# Minibinder variants against a Pasteurellaceae Fe-S metabolism associated domain-containing protein

Target sequence: MTFTEIQQLFVQAQTWEQRYRQLILLAKQLEKPDDETLANTPLIEGCESRLWFKLDGDRCIAYSDARILNGILFIIKTVLSETPTTQRSSLKITPLLQQLKIDQRLSETRLNGLKKIEQLIQNA

Starting binder sequence: GLEAFIQSVLEELGKRPDLAPSEKLDALVDAVDDYQHANGYGDENEDVIDLILRRMWRFFPEPQ

Co-folded model of the target and the binder:
Amino acid sequence: MTFTEIQQLFVQAQTWEQRYRQLILLAKQLEKPDDETLANTPLIEGCESRLWFKLDGDRCIAYSDARILNGILFIIKTVLSETPTTQRSSLKITPLLQQLKIDQRLSETRLNGLKKIEQLIQNA
Amino acid sequence: GLEAFIQSVLEELGKRPDLAPSEKLDALVDAVDDYQHANGYGDENEDVIDLILRRMWRFFPEPQ
Repeated sequence: MTFTEIQQLFVQAQTWEQRYRQLILLAKQLEKPDDETLANTPLIEGCESRLWFKLDGDRCIAYSDARILNGILFIIKTVLSETPTTQRSSLKITPLLQQLKIDQRLSETRLNGLKKIEQLIQNA
Repeated sequence: GLEAFIQSVLEELGKRPDLAPSEKLDALVDAVDDYQHANGYGDENEDVIDLILRRMWRFFPEPQ
């Protein structure tokens, strides 16, 4: 699934309910890392939900125990897979969420967790 | 049944102004999943997801 296809899903979702329905469905497409991988992946601090993220070259581990966050992580992994390594420093997650209109109902701790993921991606 | 269970969970979530809407939605989805499995049903399908979202939105309405 491409980011353009994801954008079309959210263009067609005209209500908060429809947008978050799409996030729950996208969350089902996010592959869950095995237990050993999760045990060796640091959690993003400060988020109320558990939020695993690690980016090592082209290998990205991203997972959460919250379904809404997993939908967002699927979108982030999709964008990251389409972003050349040399352009990671300009990748911005908060404007992406605003474009899709899915930021306004997230808690401050979830937004802060996603900002930490943005920083990890940008740190080349 | 399921609708009565959803209503009871929503009423408890109404007592949690500290939770953002996305956190309330995750909590409701998790509670319904547990309820369904305890009653011998499998993983939630799109019809159950749609019911959850309709009840959540009706109970906690927000501007579009």

All structures and binding outcomes described here were computed, not measured.

## Charged contacts and nonpolar packing along helices 2 and 3

Carrying E23F+I49V+W57L, the binder was predicted to bind worse than the starting sequence, which remained the parent. Binder Glu23 had hydrogen-bonded to target Ser107, while Ile49 and Trp57 had rested against target Ile24 and Trp16, respectively. The variant could not be placed reliably on the target. Losing a hydrogen bond and shrinking the nonpolar side chains may have outweighed any relief from removing a negative charge near target Glu48.

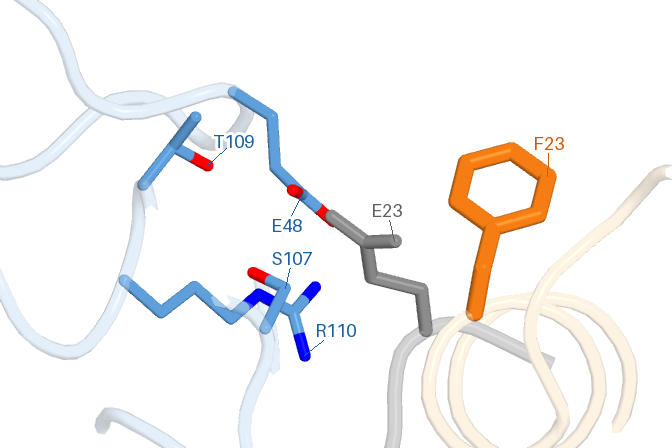
E23F with target Glu48, Ser107, Thr109 and Arg110, showing the old side chain in gray, the new one in orange and the target residues in blue. In every panel, a dashed line is a polar contact in that particular model; only those that persist from model to model count as bonds in the text.

The predicted consequence of D33V+D50E was weakened binding. In the parent sequence, Asp33 formed a salt bridge with target Arg67, as did Asp50 with target Arg21. Valine cannot make such a bridge, and glutamate holds its charge farther from the backbone. Either change could have mattered, and the modelled complex was too uncertain to show new contacts.

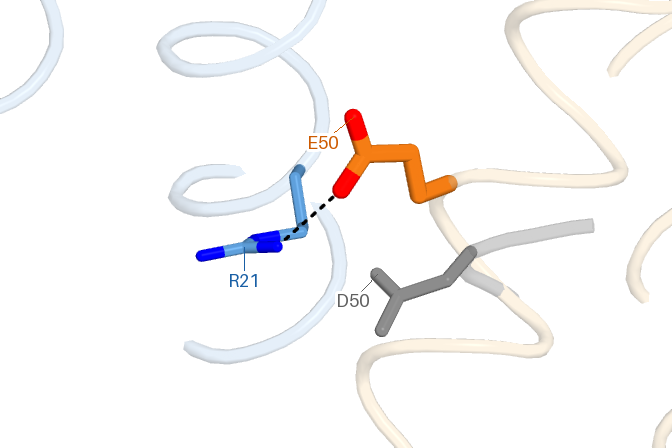
D50E beside target Arg21.

In a word, the prediction for P21Y+L53Q was worse. Binder Pro21 had lain against target Trp16 and Arg105, and binder Leu53 against target Arg21. No dependable binding geometry emerged. Polar glutamine may have been a poor replacement for leucine's packing surface, although its effect could not be separated from that of the bulky tyrosine.

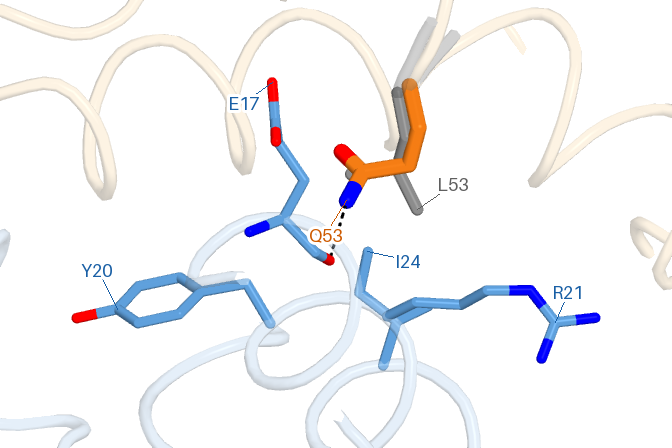
L53Q among target Glu17, Tyr20, Arg21 and Ile24.

With D26H+D33N+E44Q, the binder was expected to bind worse than the parent sequence. Binder Asp26 had hydrogen-bonded to the backbone of target Arg67 and Ile68 and paired with target Arg110, while binder Asp33 and Glu44 had both paired with Arg67. The variant's placement was uncertain, but removing these acids plausibly left it less suited to an arginine-rich surface.

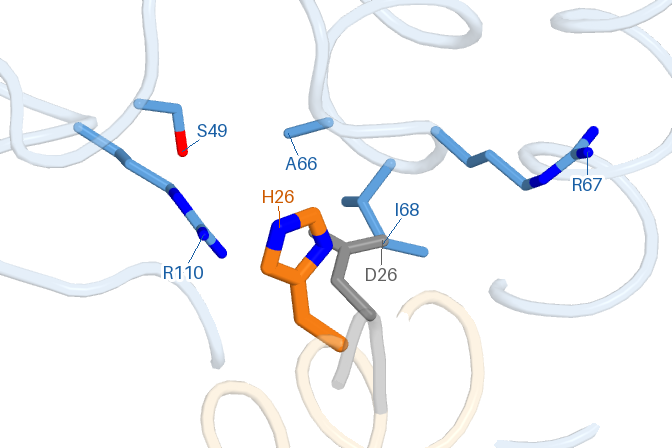
D26H with target Ala66, Arg67, Ile68 and Arg110.

The computed consequence of A20K+P21S+S22T was weaker binding. These binder residues at the start of helix 2 had met the target loop from Arg105 to Ser107, with Ser22 hydrogen-bonding to the target's Arg105 backbone and to its Arg110. The new contacts could not be assigned reliably. A lysine near these arginines may have been repelled, and branched threonine may have fitted poorly.

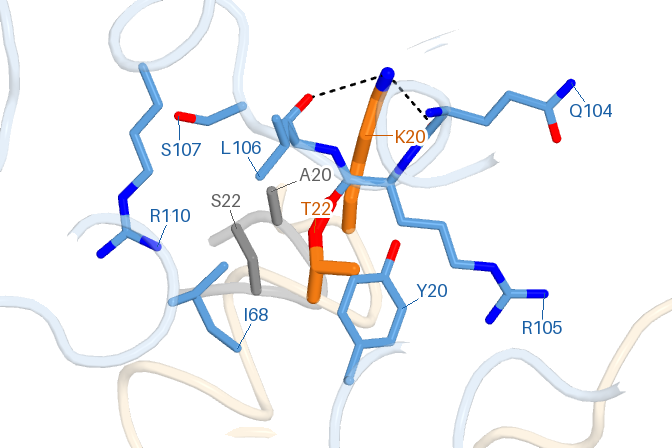
S22T and A20K with target Tyr20, Ile68, Arg105, Leu106, Ser107 and Arg110.

One word summed up the prediction for L53E: worse. Binder Leu53 had leaned on target Arg21, and although glutamate could in principle pair with that arginine, no trustworthy complex was obtained. As a lone substitution, it suggested that this position needed nonpolar packing more than an opposite charge, consistent with the earlier variant containing Gln53.

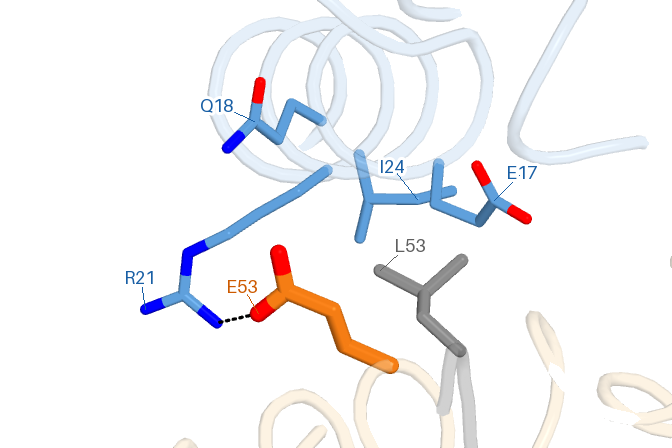
L53E near target Glu17, Gln18, Arg21 and Ile24.

## Around target Ile24, Arg67 and Ile68

Carrying V29L+E44I+Q64V, the binder was predicted to bind far better, and this variant became the parent sequence. Binder Val29 had touched only target Arg67, whereas the longer Leu29 also reached target Ile24, as binder Leu53 now did. Binder Ile44 gave up the salt bridge to Arg67 but kept the backbone hydrogen bond to target Lys28. At the binder's C-terminus, Gln64 had rested on target Thr15, while Val64 only grazed target Trp16, Arg19 and Arg105. Fuller nonpolar packing around Ile24 was a plausible explanation, although no substitution was tested alone.

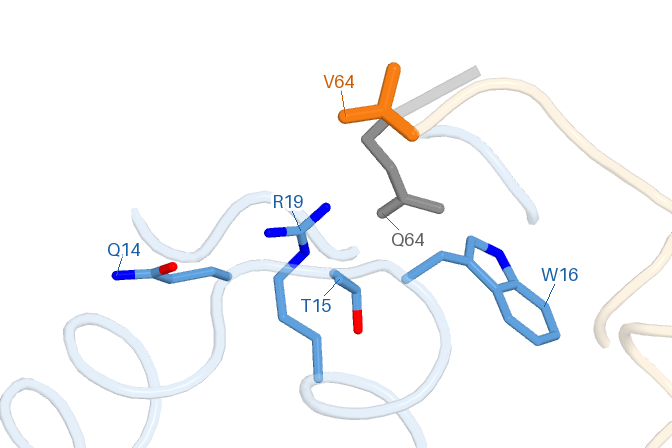
Q64V near target Gln14, Thr15, Trp16 and Arg19.

The modelled consequence of D26Y+L29M was greatly weakened binding relative to the new parent sequence. Binder Asp26 had linked target Arg110 with the backbone of target Arg67 and Ile68, and binder Leu29 had spanned target Ile24 and Arg67. The variant found no convincing position. Like histidine earlier, tyrosine probably could not stand in for a compact carboxylate, though methionine may have contributed.

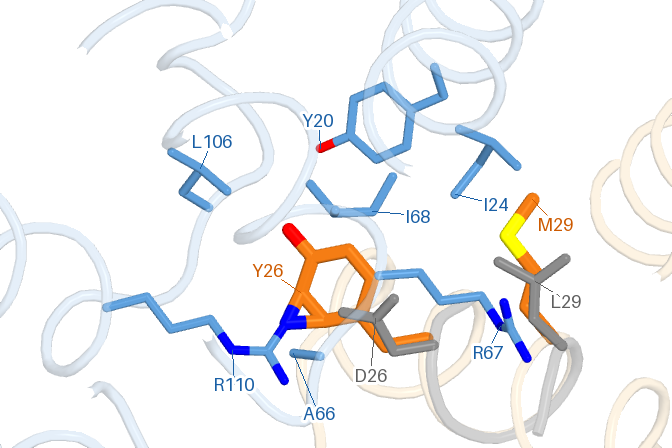
D26Y and L29M with target Ile24, Ala66, Arg67, Ile68 and Arg110.

Put briefly, the prediction for L25W+E62Y was far worse. Binder Leu25 had contacted target Tyr20 and Ile68, but Trp25 kept only Tyr20. Nearby, binder Ser22 lost its hydrogen bond to target Arg110, binder Asp26 lost its bond to the target Arg67 backbone, and binder Leu29 left target Ile24. Binder Tyr62 settled against target Trp16 and Arg105, where Glu62 had only brushed Arg105, but this and other gains did not compensate. The large indole may have pushed the centre of the interface out of register.

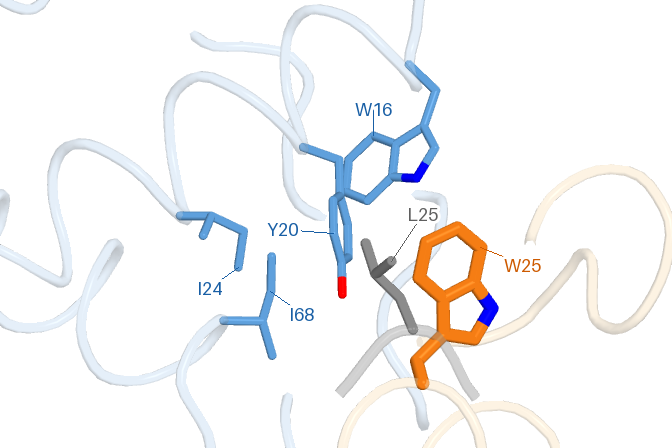
L25W among target Trp16, Tyr20, Ile24 and Ile68.

## Helix 2 and the target loops at Glu48 and Ser107

With A20L+E23D+D33L, the binder was computed to bind far worse than the parent sequence. Binder position 20 shifted its contact from target Ser107 to target Glu48. Binder Glu23 had hydrogen-bonded to Ser107 and lain against target Glu48 and Arg110, whereas the shorter Asp23 held no lasting contact. Binder Leu33 only skimmed target Arg67, the former salt-bridge partner of Asp33. These polar losses apparently outweighed a new bridge between binder Asp43 and target Lys28.

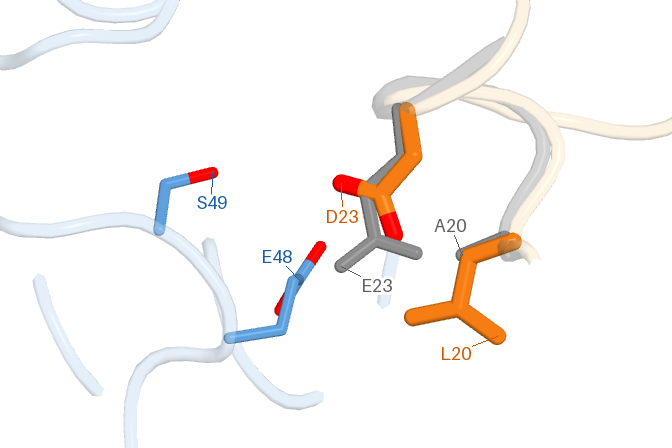
E23D and A20L near target Glu48 and Ser49, with the old binder superimposed on the new pose.

The expected consequence of A20G+E23W+D33E was weakened binding. Binder Gly20 lost the contact that alanine had made with target Ser107. Binder Trp23 lay against target Glu48 without charge repulsion, but gave up the Ser107 hydrogen bond and the contact with target Arg110. Because binder Glu33 preserved the salt bridge to target Arg67, the losses around Ser107 seemed the likelier cause.

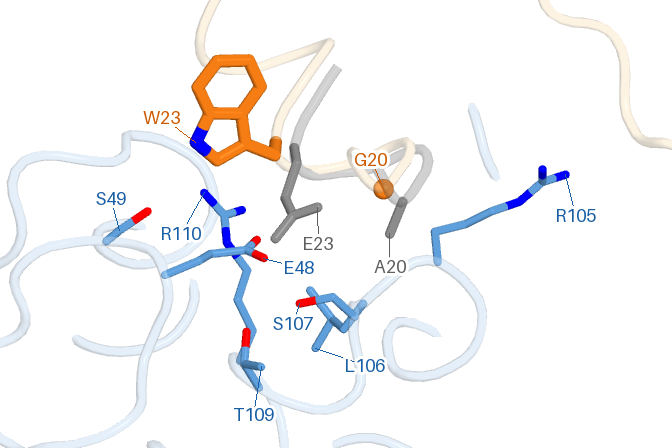
E23W and A20G with target Glu48, Arg105, Ser107 and Arg110.

In a word, P21Y+D30Y was predicted to be worse. Binder Tyr21 added target Trp16 to proline's contact with target Arg105, but binder Tyr30 found no stable partner where Asp30 had paired with target Arg67. Binder Asp43 gained bridges to target Lys28 and Arg67, and binder Ile44 also met Arg67. The loss of the Asp30 charge may have outweighed these gains, though Tyr21 could have carried its own cost.

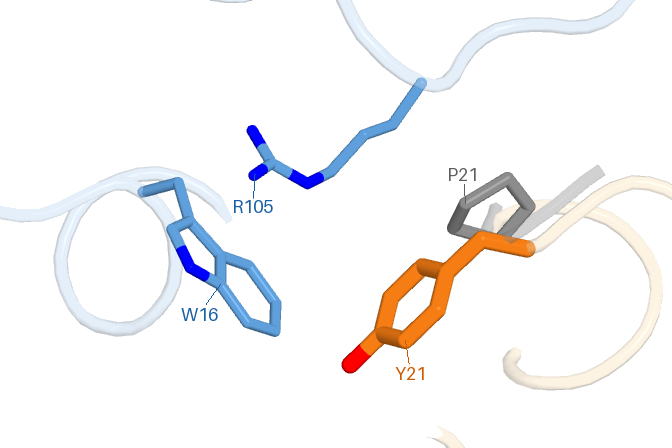
P21Y beside target Trp16 and Arg105.

Carrying S22D, the binder was predicted to bind better than the parent sequence, and the substitution was carried forward. Binder Ser22 had hydrogen-bonded to the target's Arg105 backbone and to its Arg110. Asp22 instead bonded to the target Ser107 backbone and formed a salt bridge with Arg110, keeping contact with target Leu106 and adding target Tyr20. Binder Glu62 also gained contact with target Trp16. Aspartate probably suited this site because its short side chain could both accept a backbone hydrogen bond and offset the arginine's charge.

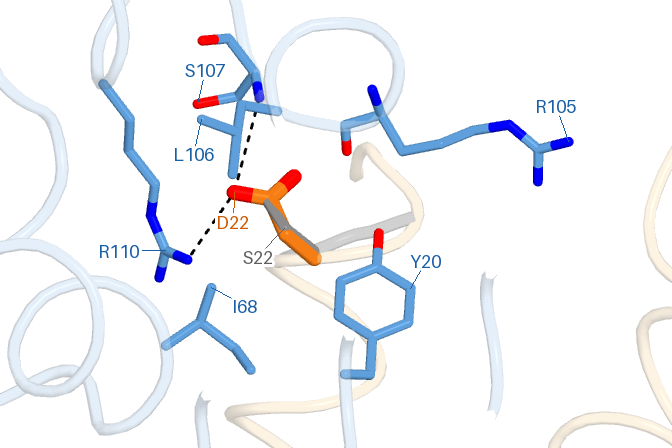
S22D with target Tyr20, Arg105, Leu106, Ser107 and Arg110.

## The binder's tail and the target helix from Trp16 to Lys28

The predicted consequence of E62V was preserved binding, and the parent sequence was retained. Binder Glu62 had lain against target Trp16 and formed a salt bridge with target Arg105, whereas Val62 made only glancing contact with Arg105. That bridge apparently contributed little, perhaps because ion pairs on a terminal loop tend to be mobile and exposed to water.

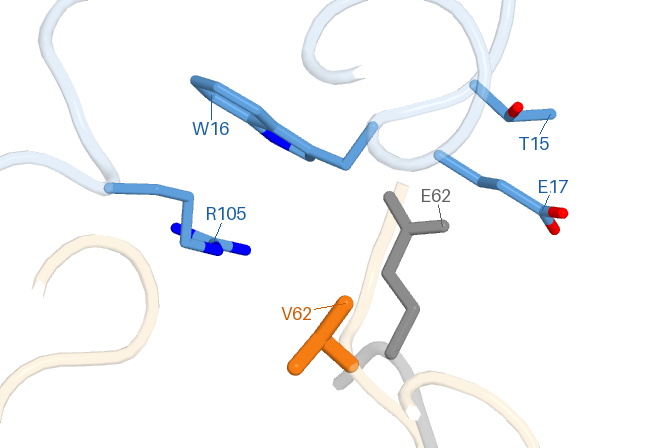
E62V near target Thr15, Trp16, Glu17 and Arg105.

In short, the computed outcome of E46I+I49F was far worse. Binder Ile46 still touched target Arg21 and Leu25, but lacked glutamate's salt bridge to Arg21. Binder Phe49 kept isoleucine's contact with target Ile24 and extended to target Lys28. Meanwhile, binder Ile44 lost its backbone hydrogen bond to Lys28, and binder Leu53 and Asp33 lost their packing against target Ile24 and Arg67, respectively. Both the missing charge and crowding by the ring were plausible causes, which new contacts between binder Asp22 and target Arg105 did not offset.

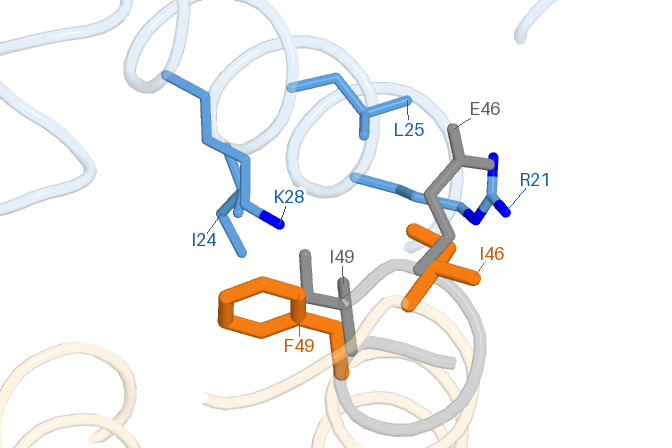
I49F and E46I with target Arg21, Ile24, Leu25 and Lys28.

With P21I+W57F, the binder was expected to bind better, and this variant became the parent sequence. Binder Pro21 had only grazed target Tyr20 and Arg105, whereas Ile21 sat against Arg105, and the neighbouring Asp22 gained packing with target Ser107. Binder Phe57 retained tryptophan's contacts with target Trp16, Glu17 and Tyr20, so the smaller ring appeared sufficient. Closer seating of the start of helix 2 may have helped, but the gain could be assigned only to the pair.

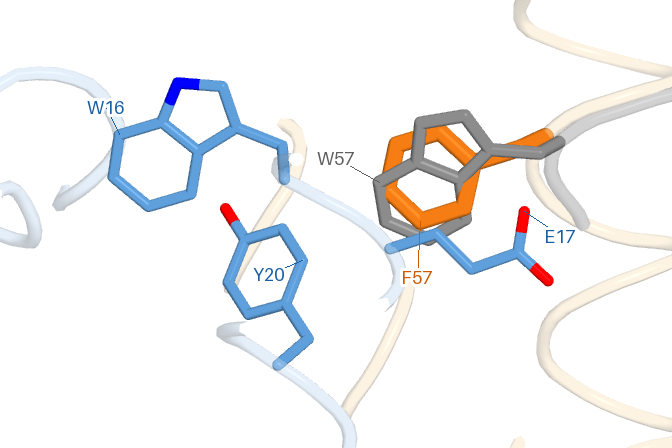
W57F against target Trp16, Glu17 and Tyr20.

The modelled consequence of F57P+E62V+V64Q was weakened binding. Binder Pro57 kept contact with target Glu17 but lost target Trp16 and Tyr20, and binder Leu53 came away from target Glu17 and Ile24. Binder Val62 stayed on Trp16 without the bridge to target Arg105. Binder Gln64 touched target Thr15 and hydrogen-bonded to Glu17, where valine had lacked a steady partner. Since E62V alone had been neutral, suspicion fell on proline, which removed an aromatic surface and may have distorted helix 3.

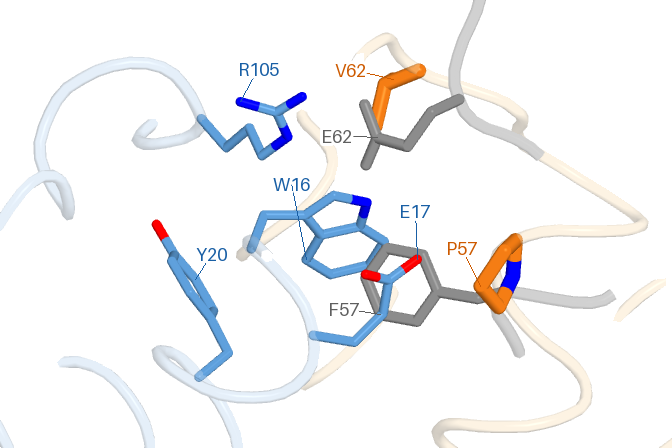
E62V and F57P with target Trp16, Glu17, Tyr20 and Arg105.

Summed up briefly, the prediction for L25F+E46D+D50P was far worse. Binder Phe25 added target Ile24 to leucine's contacts with target Tyr20 and Ile68, although binder Asp22 lost Tyr20. Binder Glu46 and Asp50 had both paired with target Arg21; now Asp46 turned to target Lys28, and Pro50 scarcely reached target Glu17 and Arg21. Losing these bridges and placing proline within a helix probably both hurt, while phenylalanine's own effect remained unresolved.

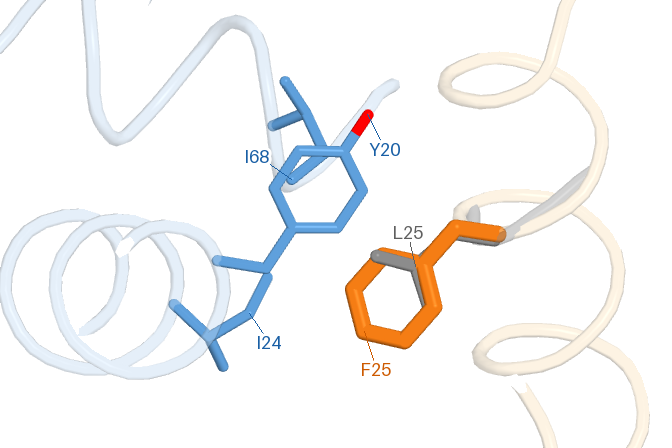
L25F among target Tyr20, Ile24 and Ile68.

Carrying D50W, the binder was predicted to bind worse than the parent sequence, which was kept. Binder Trp50 lay against target Gln18 and Arg21 in place of aspartate's salt bridge to Arg21, and binder Leu53 lost contact with target Glu17. This single substitution suggested that charge pairing was worth more here than added surface.

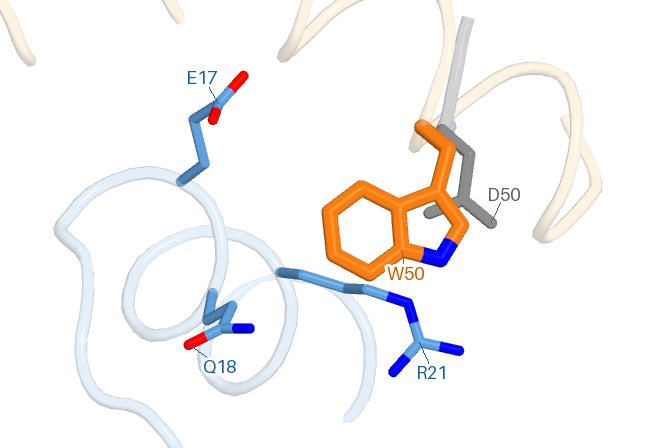
D50W beside target Glu17, Gln18 and Arg21.

## The whole interface

The best design overall carried P21I+S22D+V29L+E44I+W57F+Q64V. It was predicted to bind far better than the starting sequence, and its interface was modelled with confidence.

Final binder sequence: GLEAFIQSVLEELGKRPDLAIDEKLDALLDAVDDYQHANGYGDINEDVIDLILRRMFRFFPEPV

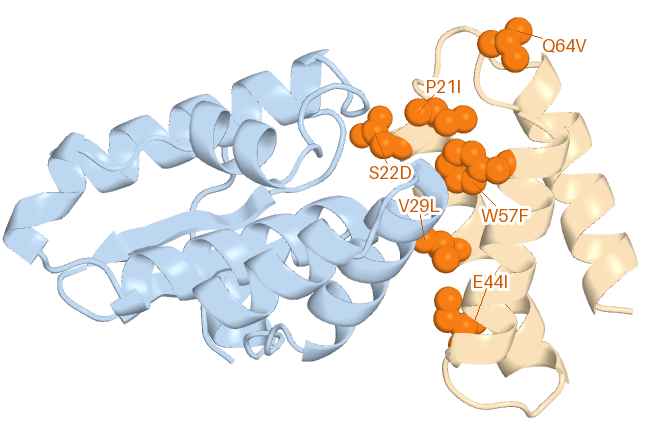
The final complex, with the target in pale blue, the binder in pale orange and the side chains that differ from the start as orange spheres.

The predictions favored a binder that met the target's arginines with acids: Asp22 and Asp26 at target Arg110, Asp30 and Asp33 at target Arg67, and Glu46 and Asp50 at target Arg21. Asp22 and Asp26 also hydrogen-bonded to the target backbone, and binder Glu23 reached target Ser107. Single substitutions supported aspartate at positions 22 and 50, while the case for the others rested on contacts and combined substitutions.

Among these acids, the predictions favored medium-sized nonpolar side chains on the binder: Leu25 against target Tyr20 and Ile68, Leu29, Ile49 and Leu53 around target Ile24, and Ile21 against target Arg105. An aromatic ring at binder position 57 covered target Trp16 and Tyr20. The salt bridges from binder positions 44 and 62 appeared dispensable.

The predictions disfavored glutamate at binder position 53, as well as variants that removed the central acids, placed aromatic rings at positions 23, 25, 26 or 49, or introduced proline into helix 3. Added contacts were generally not enough to rescue predicted binding once the central charge pairs or the packing around target Ile24 had been disturbed.